The target is dehydrogenase/reductase SDR family member 11 from Formicidae.

Target sequence: MDRWVSKVALVTGASVGIGAQVTKMLAQKGMRVIAVARRLEKLEELAARIKREHKTEIYPMMCDVCKEEDILRVFKWADDKFGGVDVLVNNAGTVSNESIIDGSTEKYRAIMEVNVIAMAICSREMSRSIKKRKTRGHIINMNRYVEVKYAKIGLF

Starting minibinder: DDDDDDYEFVKIAIEYILEESFGEKVEKFSSKKDDDSRTLTAESKKGIVRAILKGNIVNIPIIDK

All structures and effects on binding described here are computational predictions of the interface, not measurements.

The first trial changes binder Asp64 to Leu in the fourth strand. The starting design, which serves as the template, has no reliable placement on the target, so Asp64 has no assignable contacts. The replacement is predicted to be neutral. Placement remains uncertain, and the template is kept.

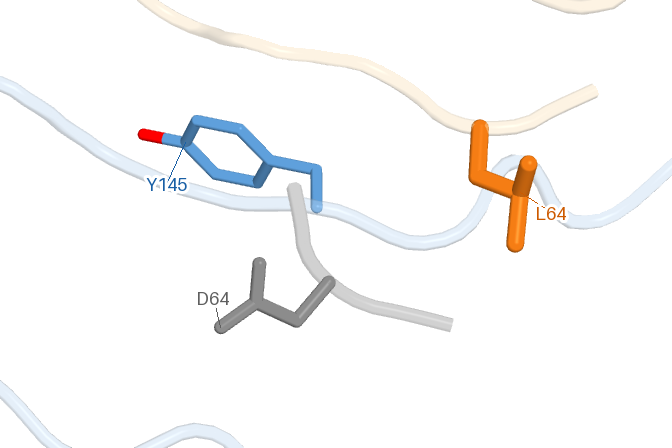
Asp64 to Leu near target Tyr145, with the old binder superposed on the new pose (old side chain gray, new orange, target residues blue). Each close-up shows one of several predicted models, with close polar atoms joined by dashes; the description keeps to bonds found in a majority of the models.

Trial 2 changes Glu20 to Ile in the binder's first helix, again with no known prior contacts. Predicted affinity holds level. Ile20 lies against target Gln21, but this contact appears to add little, and the template stands.

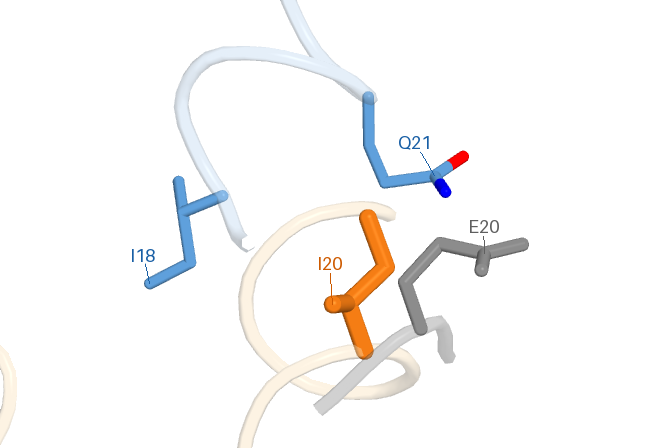
Glu20 to Ile, with target Ile18 and Gln21.

Trial 3 changes Ile63 to Val, shortening a strand residue whose partners are undefined. No change in affinity is expected. The binder still lacks a dependable pose, and Ile63 stays.

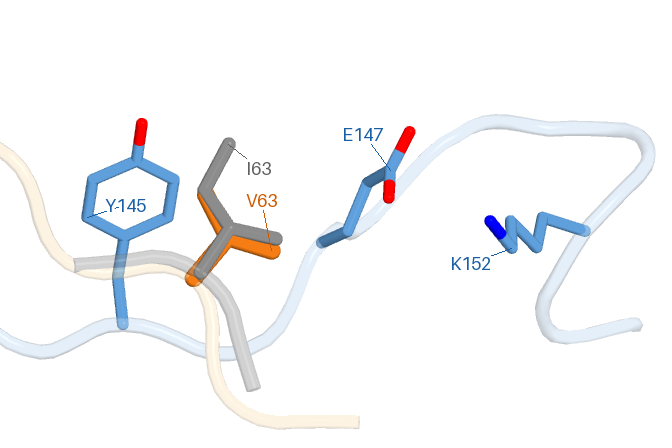
Ile63 to Val, with target Tyr145, Glu147 and Lys152.

In trial 4, the binder's terminal residue, also without established contacts, changes from Lys65 to Met. The predicted effect is neutral. Removing the side-chain charge does not settle the pose, and the replacement is dropped.

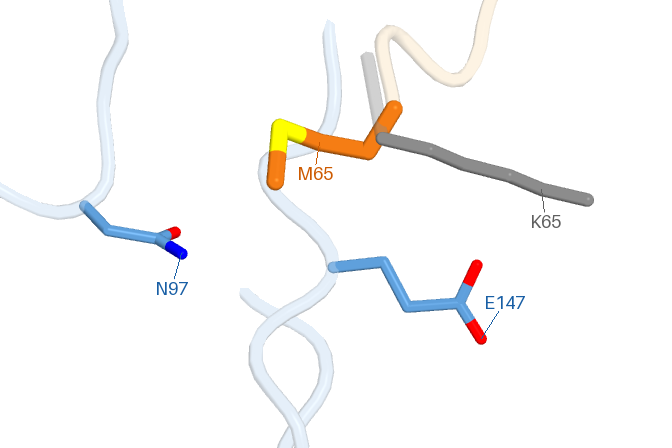
Lys65 to Met, with target Asn97 and Glu147.

Trial 5 combines Phe9 to Tyr and Glu20 to Ser in the helix with Asp64 to Lys in the strand. None of the original residues has a known partner. Together the replacements leave predicted affinity about the same. The binding mode stays unresolved, and none is retained.

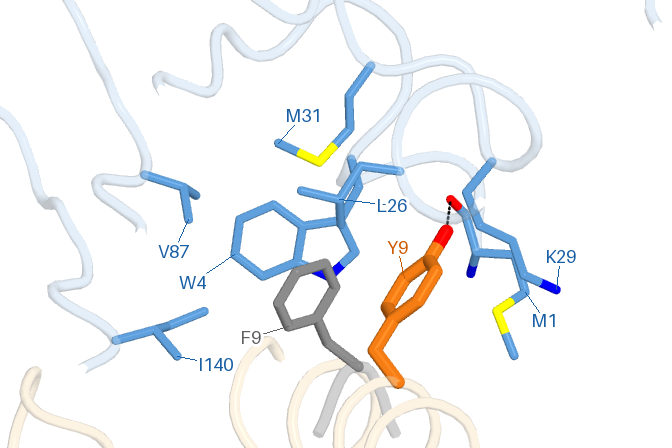
Phe9 to Tyr, with target residues including Trp4, Leu26 and Ile140.

Trial 6 changes Ala13 to Met, at a helix position with no contacts yet defined. This replacement is expected to enhance affinity and enters the template. Met13 rests against target Ile140. Its long, flexible side chain probably reaches a hydrophobic surface that alanine cannot, helping to anchor the helix.

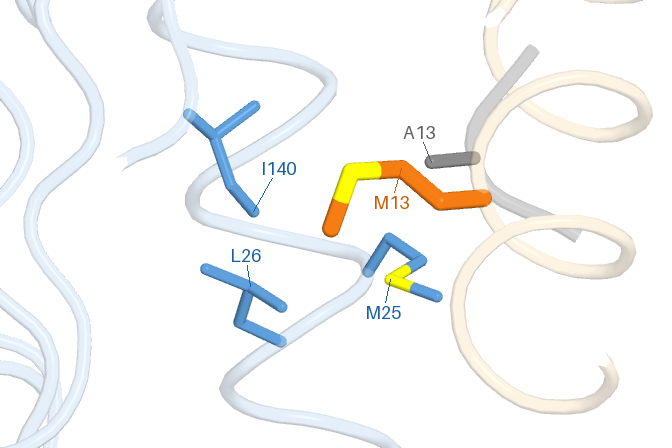
Ala13 to Met, with target Met25, Leu26 and Ile140.

Trial 7 changes Pro61 to Ala in the fourth strand, where the proline contacts target Tyr145. Predicted affinity rises sharply, and the variant becomes the template. Ala61 meets the same tyrosine, so its contacts do not explain the gain. Proline restricts the backbone and lacks an amide hydrogen, and its removal plausibly allows a more regular strand that pairs better with the target.

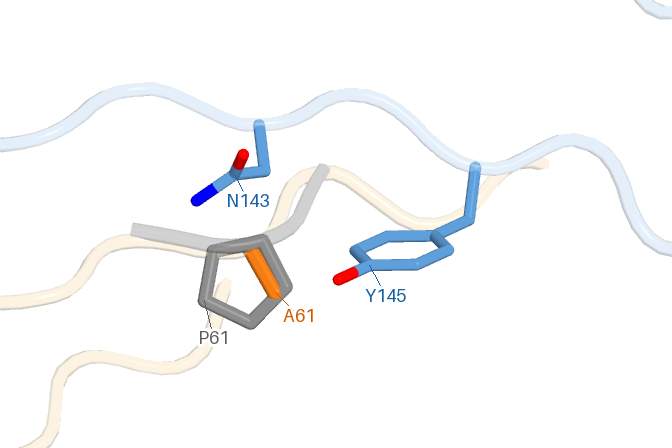
Pro61 to Ala, with target Asn143 and Tyr145.

Trial 8 changes binder Asp2 to Pro at the start of the helix. The aspartate lies against target Arg3 and forms salt bridges with it and with Arg136. The replacement is predicted to be neutral and is not kept. Pro2 has no persistent contact, but binder Asp3 now pairs with target Arg136, which may offset the loss.

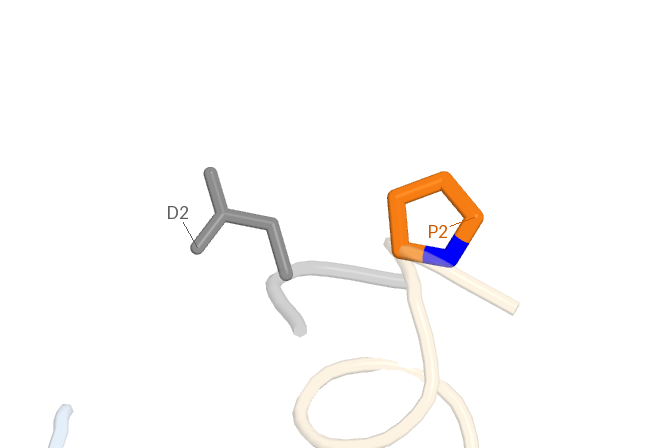
Asp2 to Pro, with the old binder superposed on the new pose and no target residue close enough to draw.

Trial 9 changes Ile17 to Val, at a helix position touching target Val22 and Met142. Predicted affinity is essentially unchanged, and the template keeps Ile17. The valine retains Met142 and exchanges Val22 for target Ile18. Binder Ile12, Met13 and Glu20 gain contacts while Ile62 loses its contact with target Ile18, suggesting that the interface adjusts to the smaller residue without net benefit.

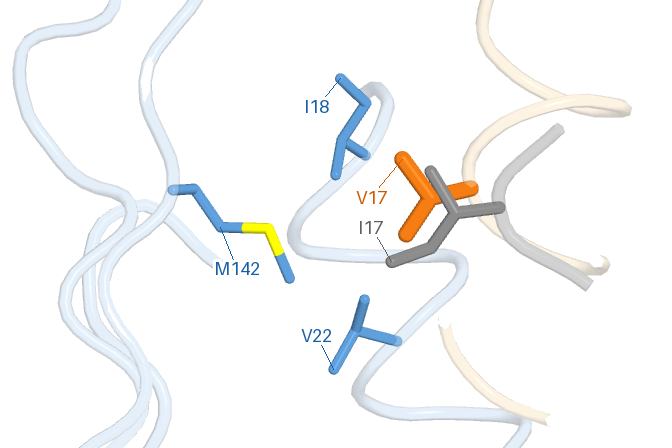
Ile17 to Val, with target Ile18, Val22 and Met142.

Trial 10 changes Tyr16 to Ile in the helix. The tyrosine sits against target Gln21 and Met25 and hydrogen-bonds to the Gln21 backbone. The replacement is predicted to be beneficial and is carried forward. Ile16 keeps both neighbors without the hydrogen bond. Binder Phe9 and Ile12 gain contact with target Met25, and Met13 with target Val22, although Phe9 leaves target Met1 and Ile62 leaves target Ile18. The smaller side chain probably lets the helix seat more closely on this nonpolar surface.

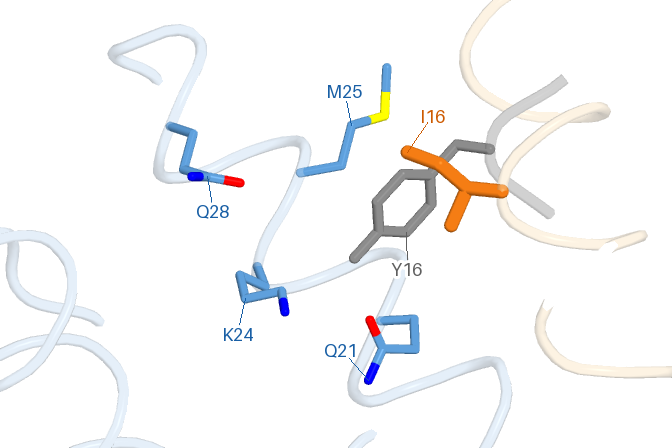
Tyr16 to Ile, with target Gln21, Lys24, Met25 and Gln28.

Trial 11 makes three helix replacements: Phe9 to Met, Ile17 to Val and Ser21 to Glu. Phe9 contacts target Trp4, Met25, Leu26 and Met31; Ile17 contacts target Ile18, Val22 and Met142; and Ser21 only grazes target Ile18. Predicted affinity rises, and all three join the template. Met9 lies against target Met1, Trp4 and Leu26, Val17 keeps Ile18 and Met142, and binder Glu21 remains peripheral. Binder Met13 also reaches target Met142. Better hydrophobic fit is a plausible cause, but this trial cannot apportion the credit.

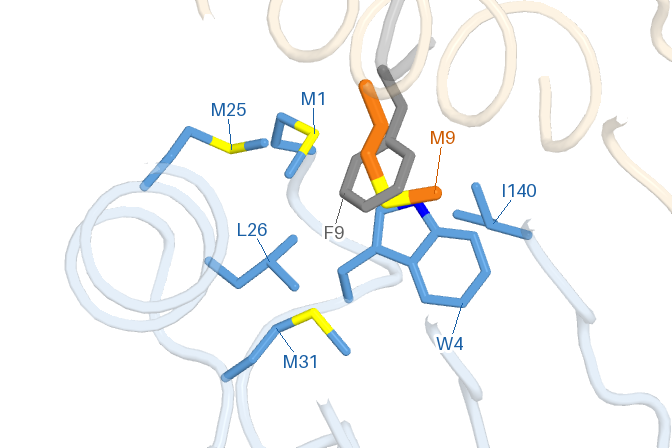
Phe9 to Met, with target residues including Met1, Trp4 and Leu26.

Trial 12 changes Ile12 to Val, at a helix position resting on target Met25. Affinity is expected to stay about the same, and Ile12 remains. Valine preserves the contact, although binder Met13 loses its own with Met25. Either branched side chain seems adequate here.

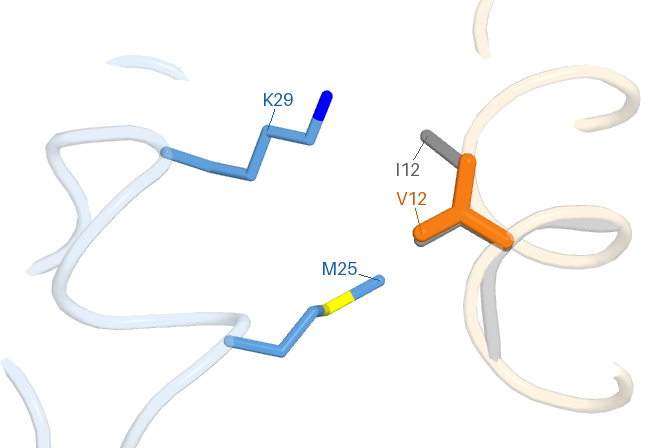
Ile12 to Val, with target Met25 and Lys29.

Trial 13 changes Val58 to Thr in the fourth strand. The valine contacts target Ile140, and its backbone hydrogen-bonds to those of target Ile139 and Asn141. The replacement is expected to enhance affinity, giving a new template. Thr58 preserves these interactions and adds a hydrogen bond to target His138, while binder Met9 gains target Val87, His138 and Ile140. Threonine likely succeeds by supplying a hydroxyl within the compact, strand-favoring shape of valine.

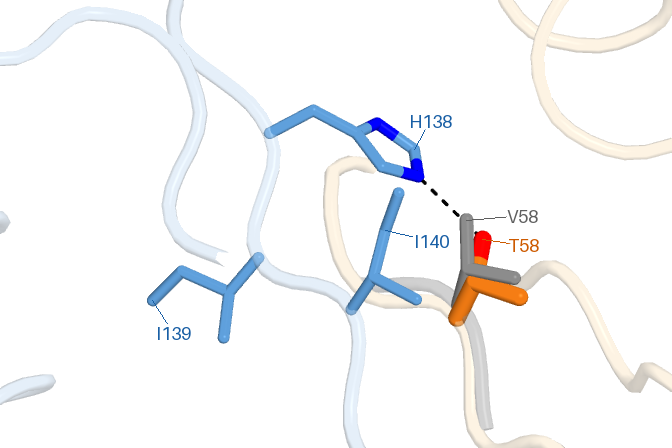
Val58 to Thr, with target His138, Ile139 and Ile140.

Trial 14 combines binder Asp6 to Asn, Ile16 to Leu and Asn56 to Tyr. In the helix, Asp6 forms a salt bridge with target Arg3, hydrogen-bonds to Trp4 and lies against Trp4 and His138, while Ile16 contacts target Gln21 and Met25. The loop residue Asn56 hydrogen-bonds to target Arg136, His138 and Ile139. Predicted affinity falls steeply, and the template is kept. The variant can no longer be placed reliably. Loss of the Asp6 charge or disruption of the Asn56 hydrogen bonds could be responsible, but no replacement is tested separately.

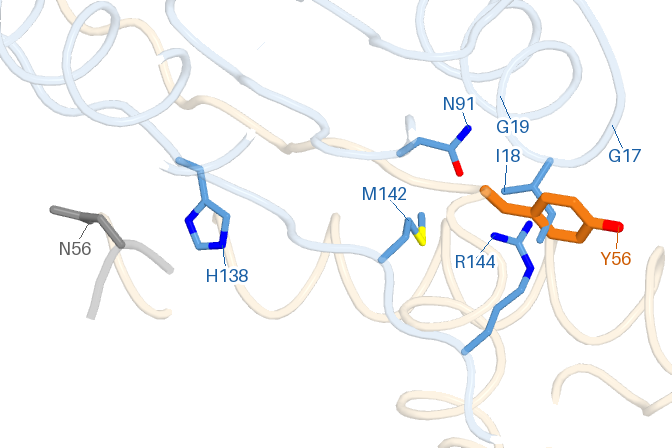
Asn56 to Tyr, with the variant superposed on the earlier design's pose and target residues including Ile18, His138 and Met142.

Trial 15 changes Thr58 to Trp. The threonine hydrogen-bonds to target His138, touches Ile140 and pairs through its backbone with Ile139 and Asn141. The replacement is predicted to be deleterious, so Thr58 stays. Trp58 keeps these interactions and also presses against His138, and binder Asn56 gains a hydrogen bond to the target Gly137 backbone. However, binder Met9 loses His138 and binder Asp2 loses its salt bridges. The bulky ring probably displaces the nearby helix, so a hydrogen bond to His138 is not sufficient by itself.

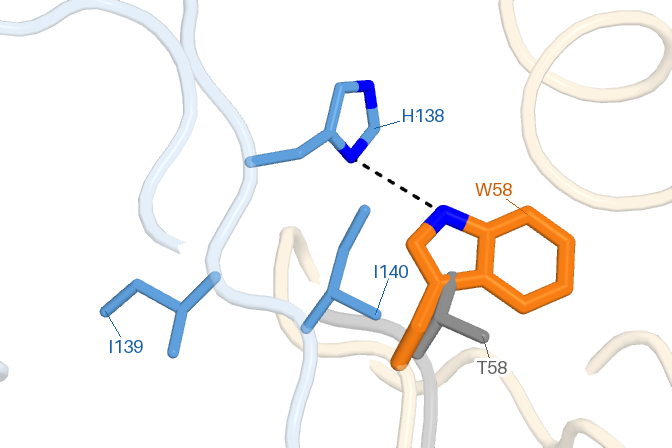
Thr58 to Trp, with target His138, Ile139 and Ile140.

Trial 16 changes Glu8 to Asp in the helix. The glutamate touches target Met1 and hydrogen-bonds to its backbone. No appreciable change in affinity is predicted, and Glu8 is retained. The shorter aspartate scarcely reaches Met1, and binder Ile62 loses contact with target Arg144, suggesting that neither interaction is critical.

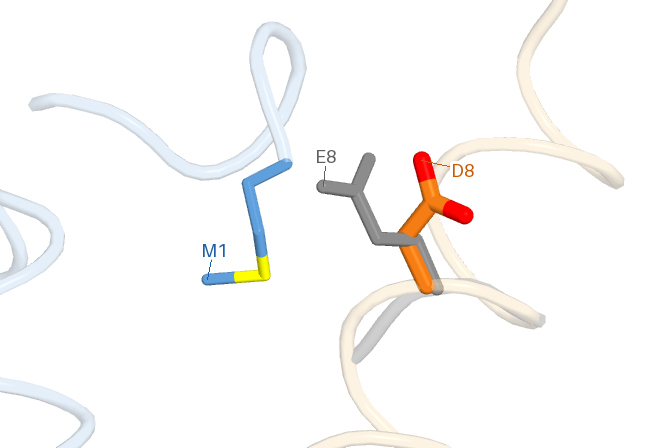
Glu8 to Asp, with target Met1.

Trial 17 changes Met9 to Phe, restoring the starting residue. The methionine is surrounded by target Met1, Trp4, Leu26, Val87, His138 and Ile140. The reversion is expected to reduce affinity and is discarded. Phe9 keeps Trp4 and Leu26 but turns to Met25 and Met31 in place of the others, and binder Asp5, Asp6 and Glu8 each lose an interaction. This comparison isolates a preference for methionine in the current template, probably because a flexible chain fits the pocket better than a rigid ring.

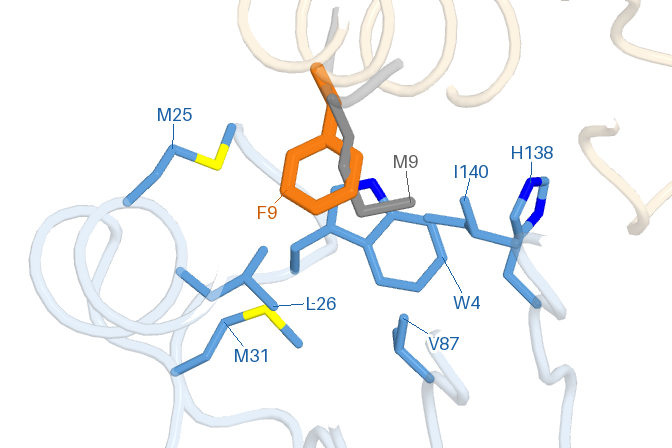
Met9 to Phe, with target residues including Trp4, Met25, Leu26 and Met31.

Trial 18 combines binder Asp2 to Tyr and Glu20 to Arg in the helix with Ile57 to Leu in the strand. Asp2 pairs with target Arg3 and Arg136, Glu20 lies along target Gly17, Ile18 and Gln21, and Ile57 lightly brushes target His138, Ile139 and Asn141. Predicted affinity falls, and the template is unchanged. Tyr2 makes only glancing contact with Arg136, Arg20 keeps the same neighbors, and Leu57 settles against Ile139. Binder Ile62 gains target Met142 as Met13 loses it, Asp6 loses its salt bridge, and Asn56 loses its bond to His138. Weaker charge pairing may contribute, but Asp2 was dispensable in trial 8, and no single replacement can be blamed.

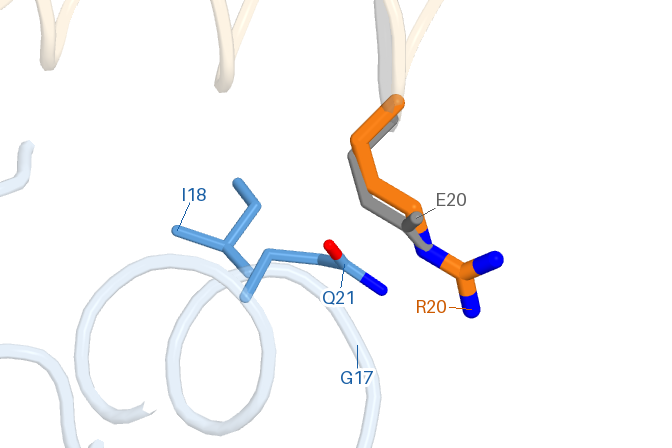
Glu20 to Arg, with target Gly17, Ile18 and Gln21.

Trial 19 changes Glu8 to Met, at the position that touches and hydrogen-bonds to target Met1. The predicted effect is neutral, and the template stands. Binder Met8 has only marginal contact with Met1. As with aspartate, losing the hydrogen bond seems to cost little.

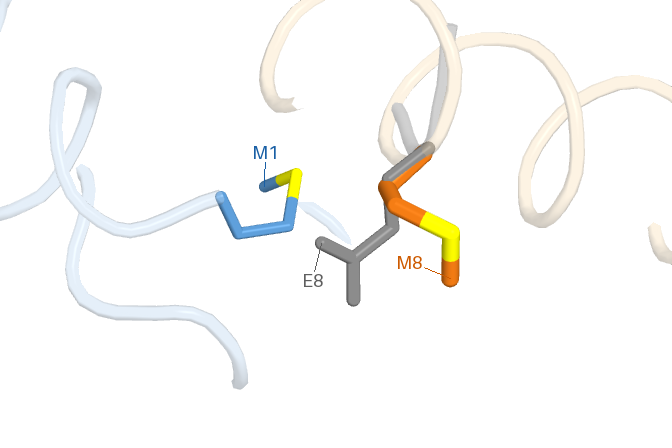
Glu8 to Met, with target Met1.

The best design overall comes from trial 13 and carries Met9, Met13, Ile16, Val17, Glu21, Thr58 and Ala61. Its interface is modelled with confidence, and its predicted affinity is far above that of the start.

Final sequence: DDDDDDYEMVKIMIEIVLEEEFGEKVEKFSSKKDDDSRTLTAESKKGIVRAILKGNITNIAIIDK

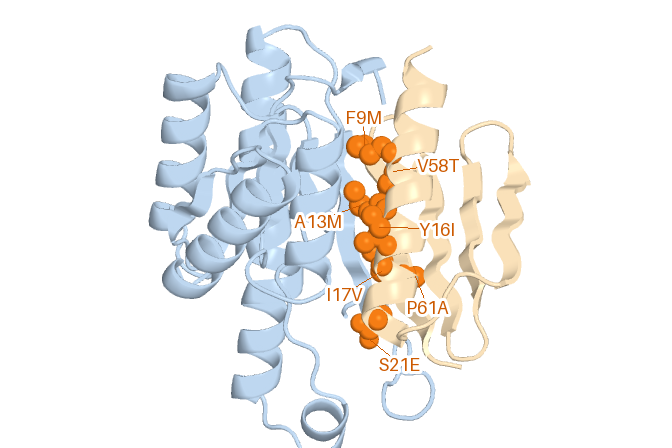
The final complex, with the target pale blue, the binder pale orange and side chains that differ from the start as orange spheres.

The predictions favor a binder that lays a helix on the target's hydrophobic surface and pairs a strand with target residues Ile139 to Tyr145. On the helix, they favor flexible methionines at position 9, near target Trp4, Leu26 and Ile140, and at position 13, near target Val22, Met25, Ile140 and Met142. Isoleucine suits position 16, and either isoleucine or valine serves at 12 and 17. On the strand, binder residues 58, 60 and 62 supply backbone hydrogen bonds, with compact, polar threonine preferred at 58 and alanine at 61.

Polar contacts border this core. Binder Asp2, Asp3 and Asp6 pair with target Arg3 or Arg136, binder Glu21 pairs with target Arg144, and binder Asn56 hydrogen-bonds where the strands begin to meet, though none is shown to be individually essential. Binder position 8 is tolerant. The predictions disfavor proline at 61, the bulky aromatics Phe9, Tyr16 and Trp58, and changing Asp6, Ile16 and Asn56 together.